# Editing an antibody Fv against an RNA polymerase alpha domain protein

The target is a DNA-directed RNA polymerase subunit alpha C-terminal domain-containing protein from Paenibacillus.

Target sequence: MGSTFTATGTPLKYQFPMDEVYYKQSIYILASGSRRNPRSIARVLNALHDNGLRTIGDVLRTSLDDLLKLRNFGSTGQQILLELLENFGPGSNL

Starting antibody Fv: VH: EVQLQQSGAELVRAGSSVKMSCKASGYTFTLYPINWVKQRPGQGLEWIGYINPRKGDTKYNEKFKGKTTLTVDKSSSTAYMQLRSLTSEDSAVYFCARLPVSRPSPPLDYWGQGTTLTVSS VL: DIQMTQTTSSLSASLGDRVTISCRASQDIRYRLNWYQQKPDGTVSLLIYYASKLQSGVPSRFSGSGSGTDYSLTISNLEQEDIATYFCQQYFDILLTFGGGTKLEIK

Modelled complex:
């Protein structure tokens, strides 16, 4: 697969499986699990929200490559988001 | 009909600890973080922190980190806040409030009735 | 910390009046601003979220506006039940902070 950031082909939901009941949840609840600087977390979540990605489902339907195209959202923001998704994780439904 | 029912007023001695409760009903408890807010007379509202019942993870206002512990009991849909090493500065009304899931922004959409804490010497 | 300032701590108005309550943030919060009502009995309820979105069940005489650092809550056609203290609150930062409140009384 030679496409750089094959955003159109690899939604994040395949890396971060979770029960669809969580897809309606606000992205702001992702803040609880991270050890990162709170200002950095807030900056990431605010940027996602400003780009129209306002629920966990909105985020999971995008790809890594599409995230890098967002305004005010770079590779550091992507790294923080991936950490937030990993920490949130799929464990509560089981 | 979402309800957050808080435990009754407390009168406690300085130096002791207190644990107050917030029982949720009318919704799926594990989907909504519970926030805690302090209100002293004449000082407005201060955010203490929140707990996500899903995994029990917390965020605290740094001012309250050494003072407070937030926990949940999923089986009774109840959130708890423990305050330790009580002083007169801890005398206040304490609210629990819910963070909704079905909106793009996180308002505190339902609030408990408040628990009044009075710390005596 | 993001400071939220409500410079008017107390306000008196007549039934039927249009009342505007101001809230200023110490930095741009890009609409991450909520308004709450606290009745005299102490009960708190949400009125407005994301600066201008009306909570379900809240009368349409309530509205919110503003941007950047300056936000307002407007109550048109003031009613007796609107006697309360009104708080703004930002969530631009993880550390949530509230304005000091504006107490509204009816003459």
């Amino acid at each position: 697969m030679g496409s750089t950031f094959t955003a159109t082909g690899t939604p994040l939901k395949y890396q971060f499986p979770m029960d669809e009941v969580y897809y309606k949840q606000s992205i702001y609840i992702l803040a609880s699990g991270s050890r990162r600087n709170p200002r950095s977390i807030a900056r990431v979540l605010n940027a996602l929200h400003d780009n129209g990605l306002r629920t966990i489902g909105d985020v999971l339907r995008t790809s890594l490559d599409d995230l890098l195209k967002l305004r005010n959202f770079g590779s550091t923001g992507q790294q923080i988001l991936l950490e937030l998704l990993e920490n949130f994780g799929p464990g509560s439904n089981l | 009909e979402v309800q957050l029912q808080q435990s009754g007023a407390e009168l406690v001695r300085a130096g002791s600890s207190v644990k107050m409760s917030c029982k949720a009903s009318g919704y799926t408890f594990t989907l909504y973080p519970i926030n805690w807010v302090k209100q002293r007379p004449g000082q407005g509202l201060e955010w203490i922190g929140y707990i996500n019942p899903r995994k029990g993870d917390t965020k605290y206002n740094e001012k309250f980190k050494g003072k407070t512990t937030l926990t949940v009991d999923k089986s009774s849909s109840t959130a708890y806040m423990q305050l330790r090493s009580l002083t007169s500065e801890d005398s206040a009304v304490y609210f629990c409030a819910r963070l909704p899931v079905s909106r793009p922004s996180p308002p505190l959409d339902y609030w408990g009735q408040g628990t009044t804490l009075t710390v005596s010497s | 910390d993001i400071q939220m300032t409500q410079t008017t701590s107390s306000l008196s108005a007549s039934l039927g009046d249009r009342v505007t309550i101001s809230c200023r943030a110490s930095q741009d919060i890009r609409y991450r601003l909520n308004w709450y009502q606290q009745k005299p009995d102490g009960t708190v309820s949400l009125l407005i979220y994301y600066a201008s979105k009306l909570q379900s069940g809240v009368p349409s005489r309530f509205s919110g506006s503003g941007s950047g650092t300056d936000y307002s809550l407007t109550i048109s056609n003031l009613e007796q039940e609107d006697i309360a203290t009104y708080f703004c609150q930002q969530y631009f930062d993880i550390l949530l902070t509230f304005g000091g409140g504006t107490k509204l009384e009816i003459k």

HC and LC mark the antibody's heavy and light chains, each numbered sequentially. All structures and outcomes here are computed predictions, and none was measured in an assay.

The site spans helices and loops. The heavy chain meets target V21, Y22, I29 and the loops around S32 and F88, while the light chain faces target Y28 and the helix carrying N46, H49 and D50. Each mutant is made from, and compared with, the incumbent: the best design so far.

## HC L99F

Is there room for a ring at the base of CDR-H3? HC L99F ranks far lower. The leucine has no lasting contact with the target, yet the mutant cannot be docked with confidence. Phenylalanine may disturb the loop's own packing.

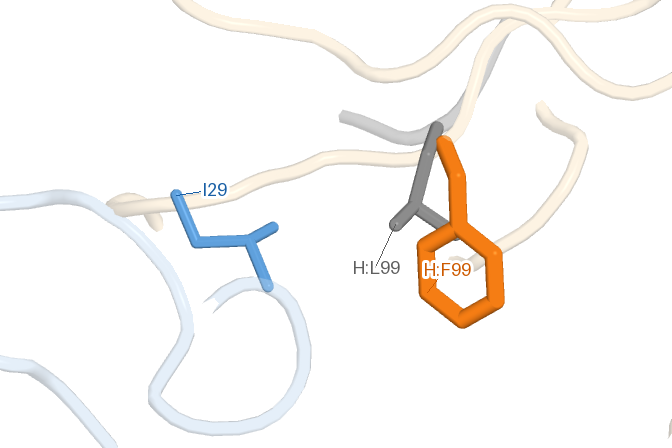
HC L99F overlaid on the earlier pose near target I29, with the old side chain gray, the new one orange and the target blue. Dashes in these pictures mark polar contacts in a single prediction; a bond that most other predictions lack is treated as absent in the text.

## LC Y91F and F92I

What happens when neighbouring CDR-L3 aromatics change together? With LC Y91F and F92I, the modelled interaction gets much weaker. LC Y91 lies against target Y28, and LC F92 rests on target N46 while hydrogen-bonding to it through the backbone. The mutant's placement is uncertain, and the lost hydroxyl cannot be judged apart from the lost ring.

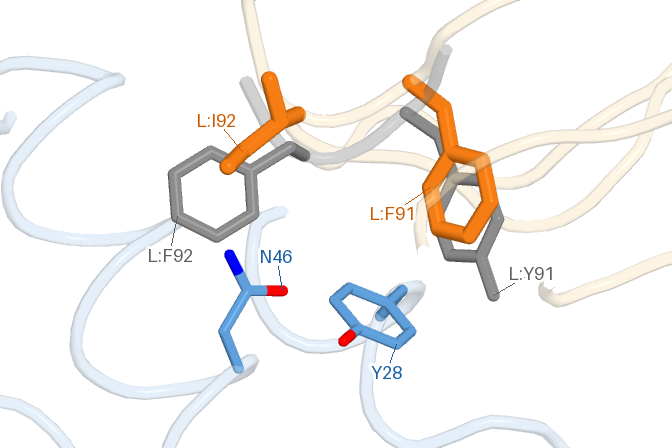
LC Y91F and F92I with target Y28 and N46.

## HC L31F

Does a larger hydrophobe suit CDR-H1? HC L31F ranks lower. The leucine nestles against target V21 and Y22, its backbone bonded to target Q25. Phenylalanine yields no reliable pose, perhaps because a rigid ring fits this patch less well.

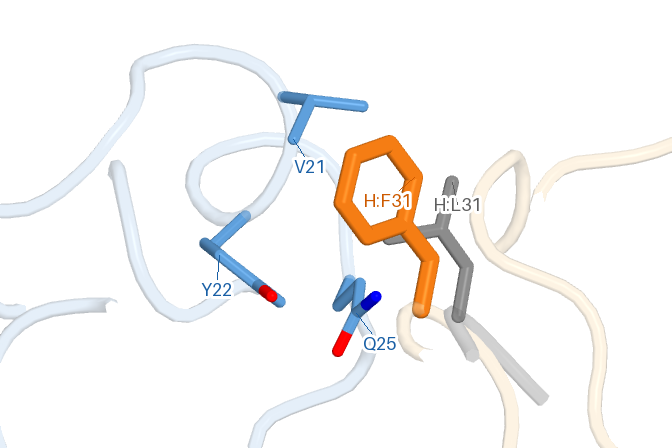
HC L31F with target V21, Y22 and Q25.

## HC P104Y

How does tyrosine fare at the tip of CDR-H3? HC P104Y ranks far lower. The proline sits against target R54, whereas the mutant finds no dependable position. A bulky ring may crowd this spot.

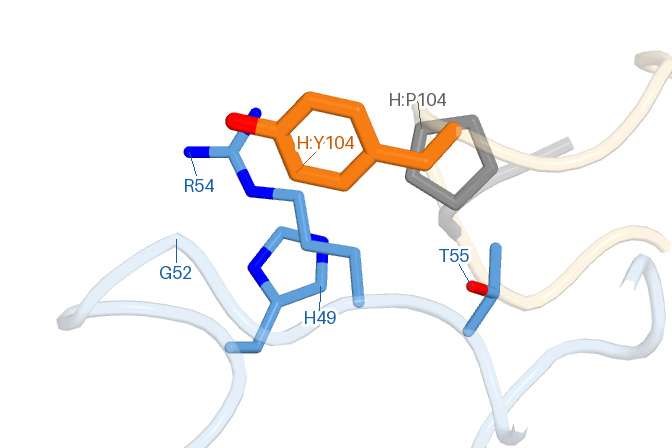
HC P104Y laid onto the earlier pose, with target H49, G52, R54 and T55.

## HC R103D

What does reversing a charge in CDR-H3 do? HC R103D ranks far higher and becomes the incumbent. The arginine only grazes target S26, and the aspartate has no persistent partner. Nearby, HC P104 gains contact with target T55, while HC V101 leaves target Q25.

These shifts hardly explain so large a gain. One possibility is that removing positive charge eases repulsion from a target with many arginines, including R54.

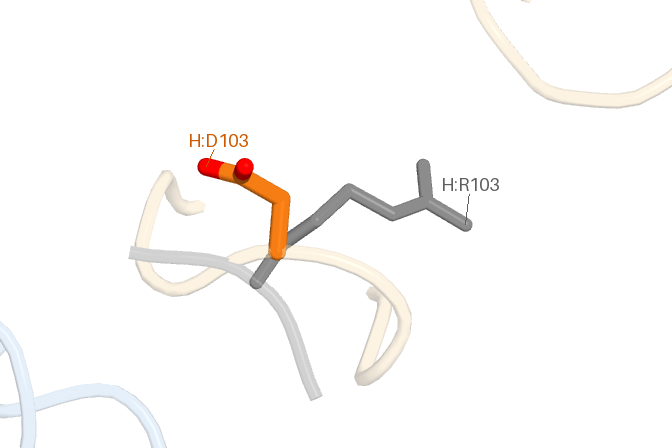
HC R103D, with no target residue close enough to draw.

## LC Y91V

Can valine stand in for tyrosine in CDR-L3? LC Y91V makes the modelled interaction much weaker. The shorter side chain loses target Y28. Its neighbours rearrange: LC I94 moves from target P38 to Y28, HC P104 trades target T55 for H49, and HC V101 regains target Q25. Apparently these contacts cannot replace the meeting of aromatic rings.

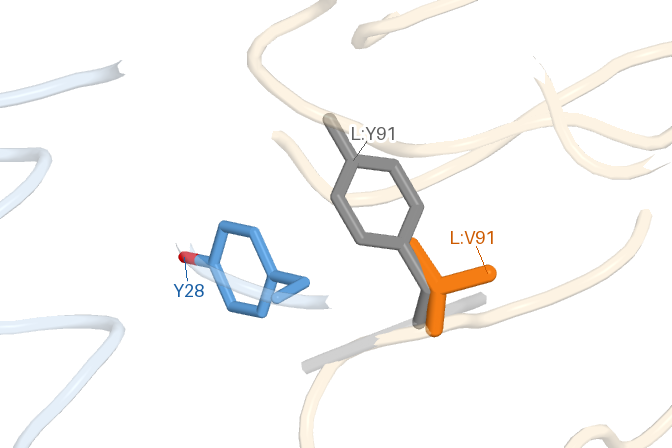
LC Y91V with target Y28.

## HC N52T

Are small polar residues interchangeable in CDR-H2? HC N52T ranks far lower. The asparagine hydrogen-bonds to target S32, and with threonine the complex is no longer confidently predicted. The shorter, branched side chain may be unable to make that bond.

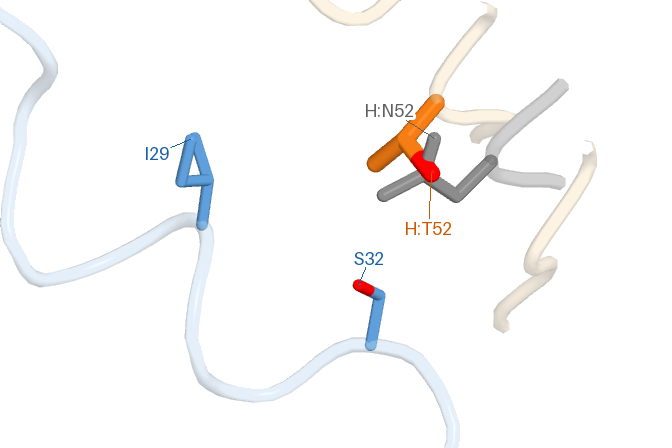
HC N52T with target I29 and S32.

## HC L31G

What if the CDR-H1 side chain goes altogether? HC L31G ranks lower. Glycine bonds to target Q25 through its backbone but gives up the leucine's contact with target V21 and Y22, and HC P104 loses target T55. Since phenylalanine also falls behind, a medium-sized hydrophobe seems to fit best.

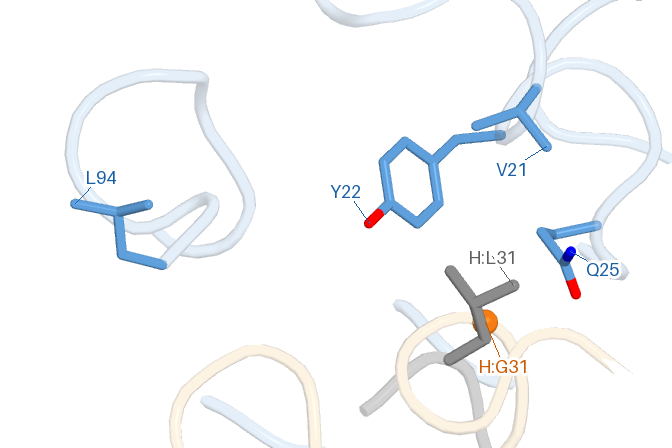
HC L31G with target V21, Y22, Q25 and L94.

## HC Y32F and D57S

What follows from trimming polar groups in CDR-H1 and CDR-H2? HC Y32F with D57S gives a much weaker modelled interaction. HC Y32 leans on target Q25, while HC D57 hugs target S32 and G33, bonding to the serine and to the glycine's backbone. The mutant has no trustworthy pose. Losing the carboxylate is a plausible cause, but neither edit is tested alone.

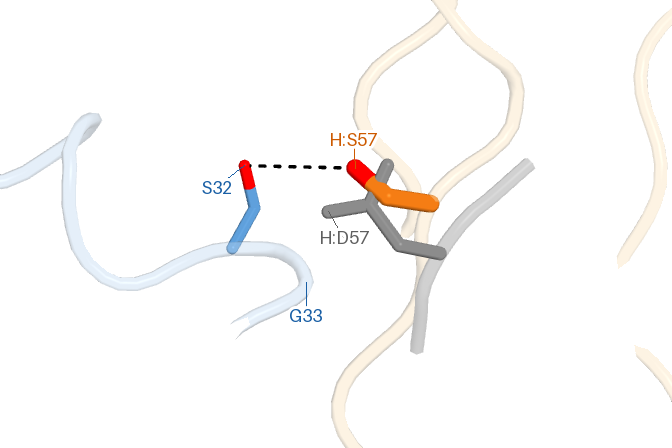
HC D57S with target S32 and G33.

## LC R32Y

Can tyrosine do an arginine's work in CDR-L1? LC R32Y ranks far lower. The arginine hydrogen-bonds to target Y28, N46 and H49 and forms a salt bridge with target D50. Tyrosine has neither the charge nor the spread of donors, which may be why its pose is unresolved.

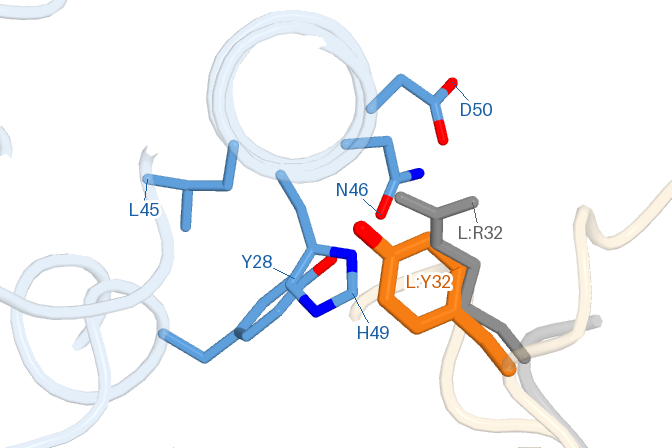
LC R32Y superposed on the earlier pose, with target Y28, L45, N46, H49 and D50.

## LC R32F

And a ring without the hydroxyl? LC R32F also ranks far lower, again with no dependable pose. Phenylalanine can supply neither the arginine's side-chain hydrogen bonds nor its salt bridge. Both results suggest that this polar patch needs more than bulk.

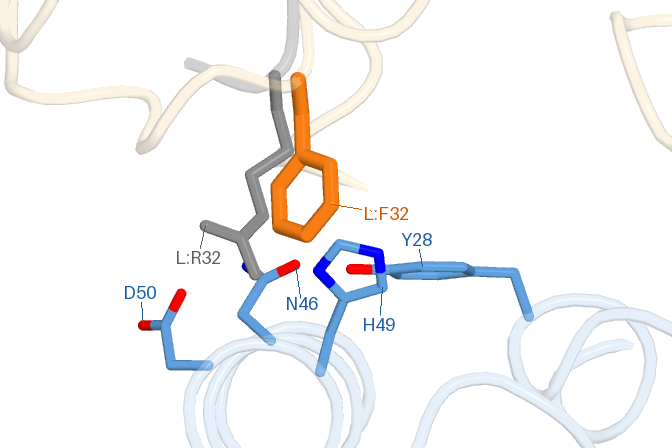
LC R32F laid onto the earlier pose, with target Y28, N46, H49 and D50.

## HC R54S

How does a short side chain do near the target's C-terminus? With HC R54S, the modelled interaction weakens sharply. The arginine lies along target Y22 and F88 and bonds to the latter's backbone. Serine merely brushes target N93, and HC D57 loses its bond to target S32. Serine may leave this corner too empty.

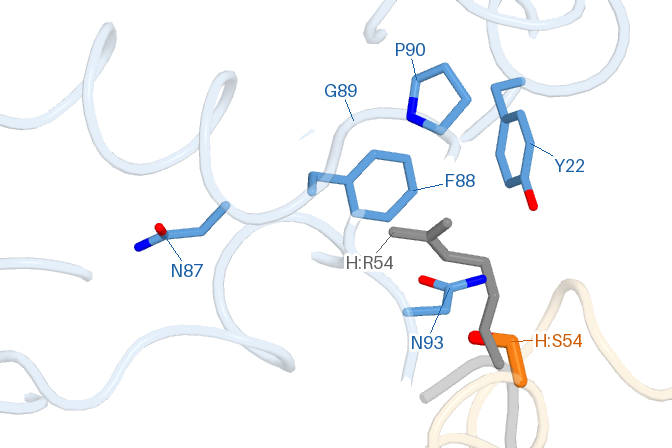
HC R54S with target Y22, N87, F88, G89, P90 and N93.

## HC T58N and LC F92N

What does an asparagine in each chain bring? HC T58N with LC F92N ranks far lower. HC T58 only skims target S32, whereas LC F92 lies on target N46 and bonds to it through the backbone. The mutant cannot be placed reliably. The lost ring is the likelier suspect, though the edits are never separated.

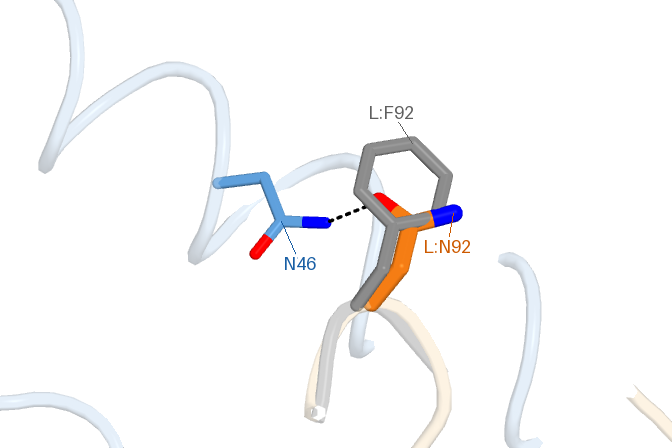
LC F92N with target N46.

## HC P107S

What comes of replacing a proline late in CDR-H3? HC P107S ranks higher and joins HC R103D in the incumbent. Neither proline nor serine stays in touch with the target. LC I94 shifts from target P38 to Y28, and LC R32 drops its bond to target H49. The contacts offer no clear explanation, but a more flexible loop may settle better.

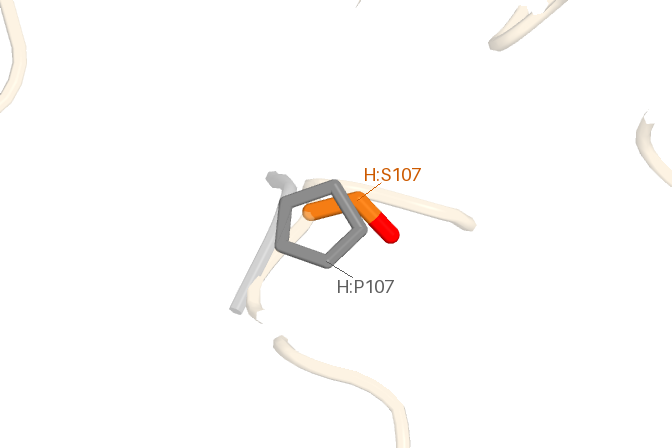
HC P107S, with no target residue within drawing range.

## HC P104Q

How does glutamine fare at the CDR-H3 tip? HC P104Q ranks about the same, so the incumbent stays. The proline touches target S26, R54 and T55 and makes a backbone bond to S26, while glutamine holds none of these steadily. Those contacts appear dispensable, so tyrosine's earlier setback may reflect bulk or the different surrounding sequence.

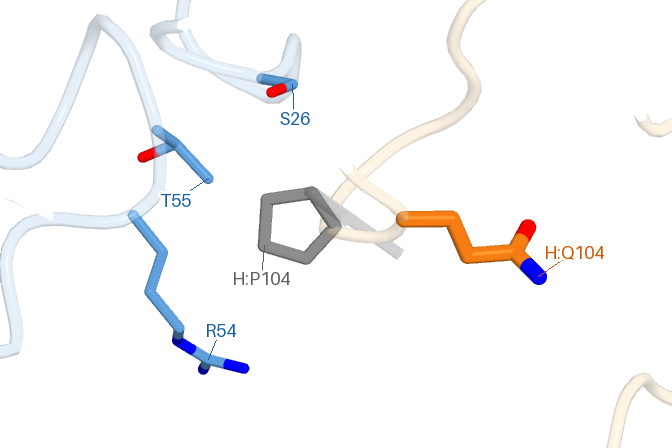
HC P104Q with target S26, R54 and T55.

## HC R54N

What about an amide beside target Y22 and F88? HC R54N leaves the modelled interaction essentially unchanged and is not kept. The arginine rests on both rings and bonds to the backbone of target F88, G89 and P90. Asparagine only grazes the rings, while HC K55 and D57 lose bonds to target F88 and S32, respectively.

Arginine is thus not essential here. The contacts do not explain why asparagine is tolerated when serine, tried before HC P107S, is not.

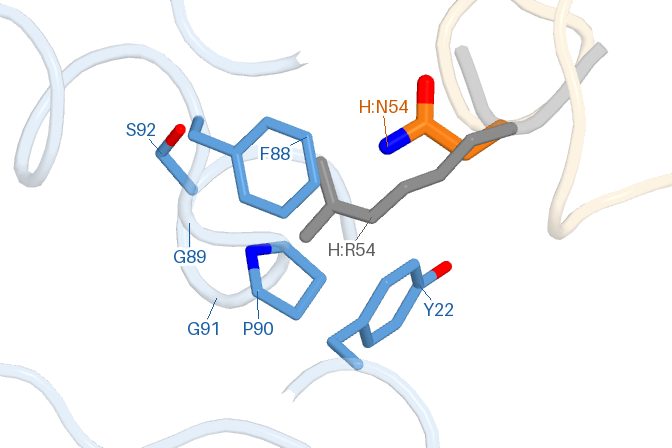
HC R54N with target Y22, F88, G89, P90, G91 and S92.

## HC K59R and P100D

What does a swap of basic residues do alongside a new acid? HC K59R with P100D strengthens the modelled interaction, and both are carried forward. Arginine keeps the lysine's bond to the backbone of target A31 but loses target S32 and S34. Position 100 has no lasting target contact before or after.

Elsewhere, HC N52 settles against target S32, HC V101 meets target I29, and HC S105 bonds to target H49. A reshaped or more acidic CDR-H3 could be responsible, but neither edit can take the credit alone.

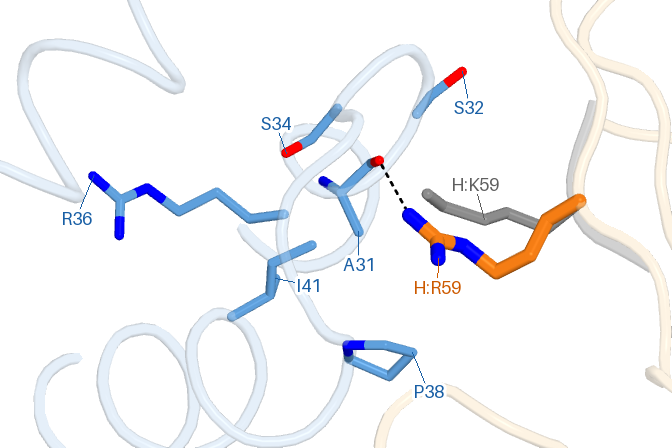
HC K59R with target A31, S32, S34, R36, P38 and I41.

## LC Y50H

Does a smaller ring serve in CDR-L2? LC Y50H ranks level with the incumbent and is not adopted. Tyrosine lies against target H49, which histidine hardly reaches. HC P104 gains a backbone bond to target H49, possibly offsetting the loss.

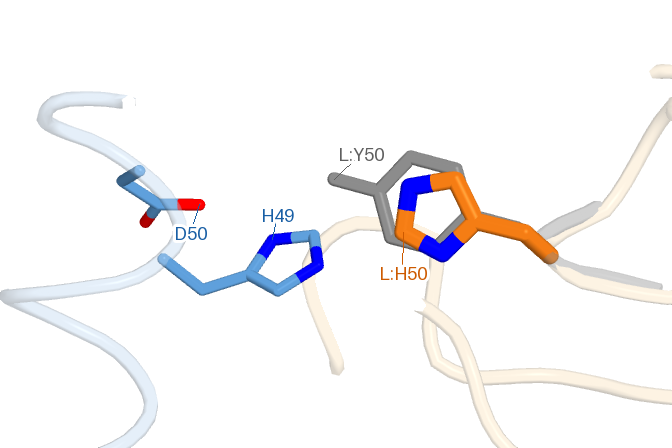
LC Y50H with target H49 and D50.

## What this target wants from a binder

The best design carries HC K59R, P100D, R103D and P107S. It ranks far higher than the start, with a confidently predicted interface.

Final sequence: VH: EVQLQQSGAELVRAGSSVKMSCKASGYTFTLYPINWVKQRPGQGLEWIGYINPRKGDTRYNEKFKGKTTLTVDKSSSTAYMQLRSLTSEDSAVYFCARLDVSDPSPSLDYWGQGTTLTVSS VL: DIQMTQTTSSLSASLGDRVTISCRASQDIRYRLNWYQQKPDGTVSLLIYYASKLQSGVPSRFSGSGSGTDYSLTISNLEQEDIATYFCQQYFDILLTFGGGTKLEIK

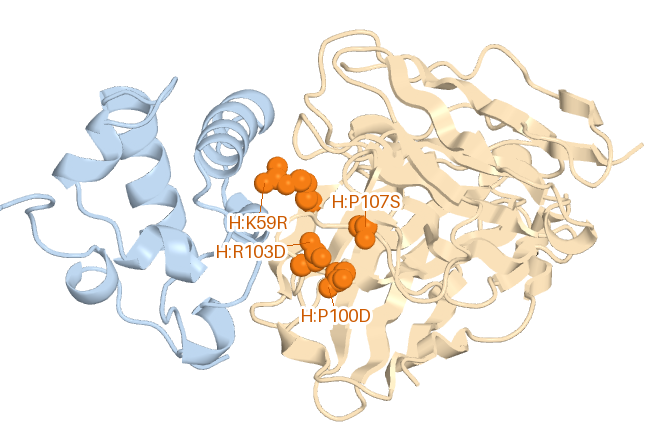
The final complex, with the target pale blue, the binder pale orange and side chains that differ from the start as orange spheres.

On the light chain, the predictions favor arginine at LC 32, bridging to target D50 and bonding to Y28 and N46, and tyrosine at LC 91 against target Y28. Phenylalanine at LC 92 looks worth keeping, though it is only ever changed alongside another residue.

On the heavy chain, they favor leucine at HC 31 against target V21 and Y22, and asparagine at HC 52 bonded to target S32. Aspartate at HC 57 probably supports the same target loop, but that evidence also comes from a paired edit. HC 54 accepts arginine or asparagine, while HC 104 tolerates glutamine and LC 50 histidine.

The predicted gains all involve CDR-H3 positions with little direct target contact, and they favor a more acidic loop with fewer prolines. The changes to avoid are aromatic rings at HC 31, 99 or 104 or LC 32, and shortening HC 31 to glycine, HC 52 to threonine, HC 54 to serine or LC 91 to valine.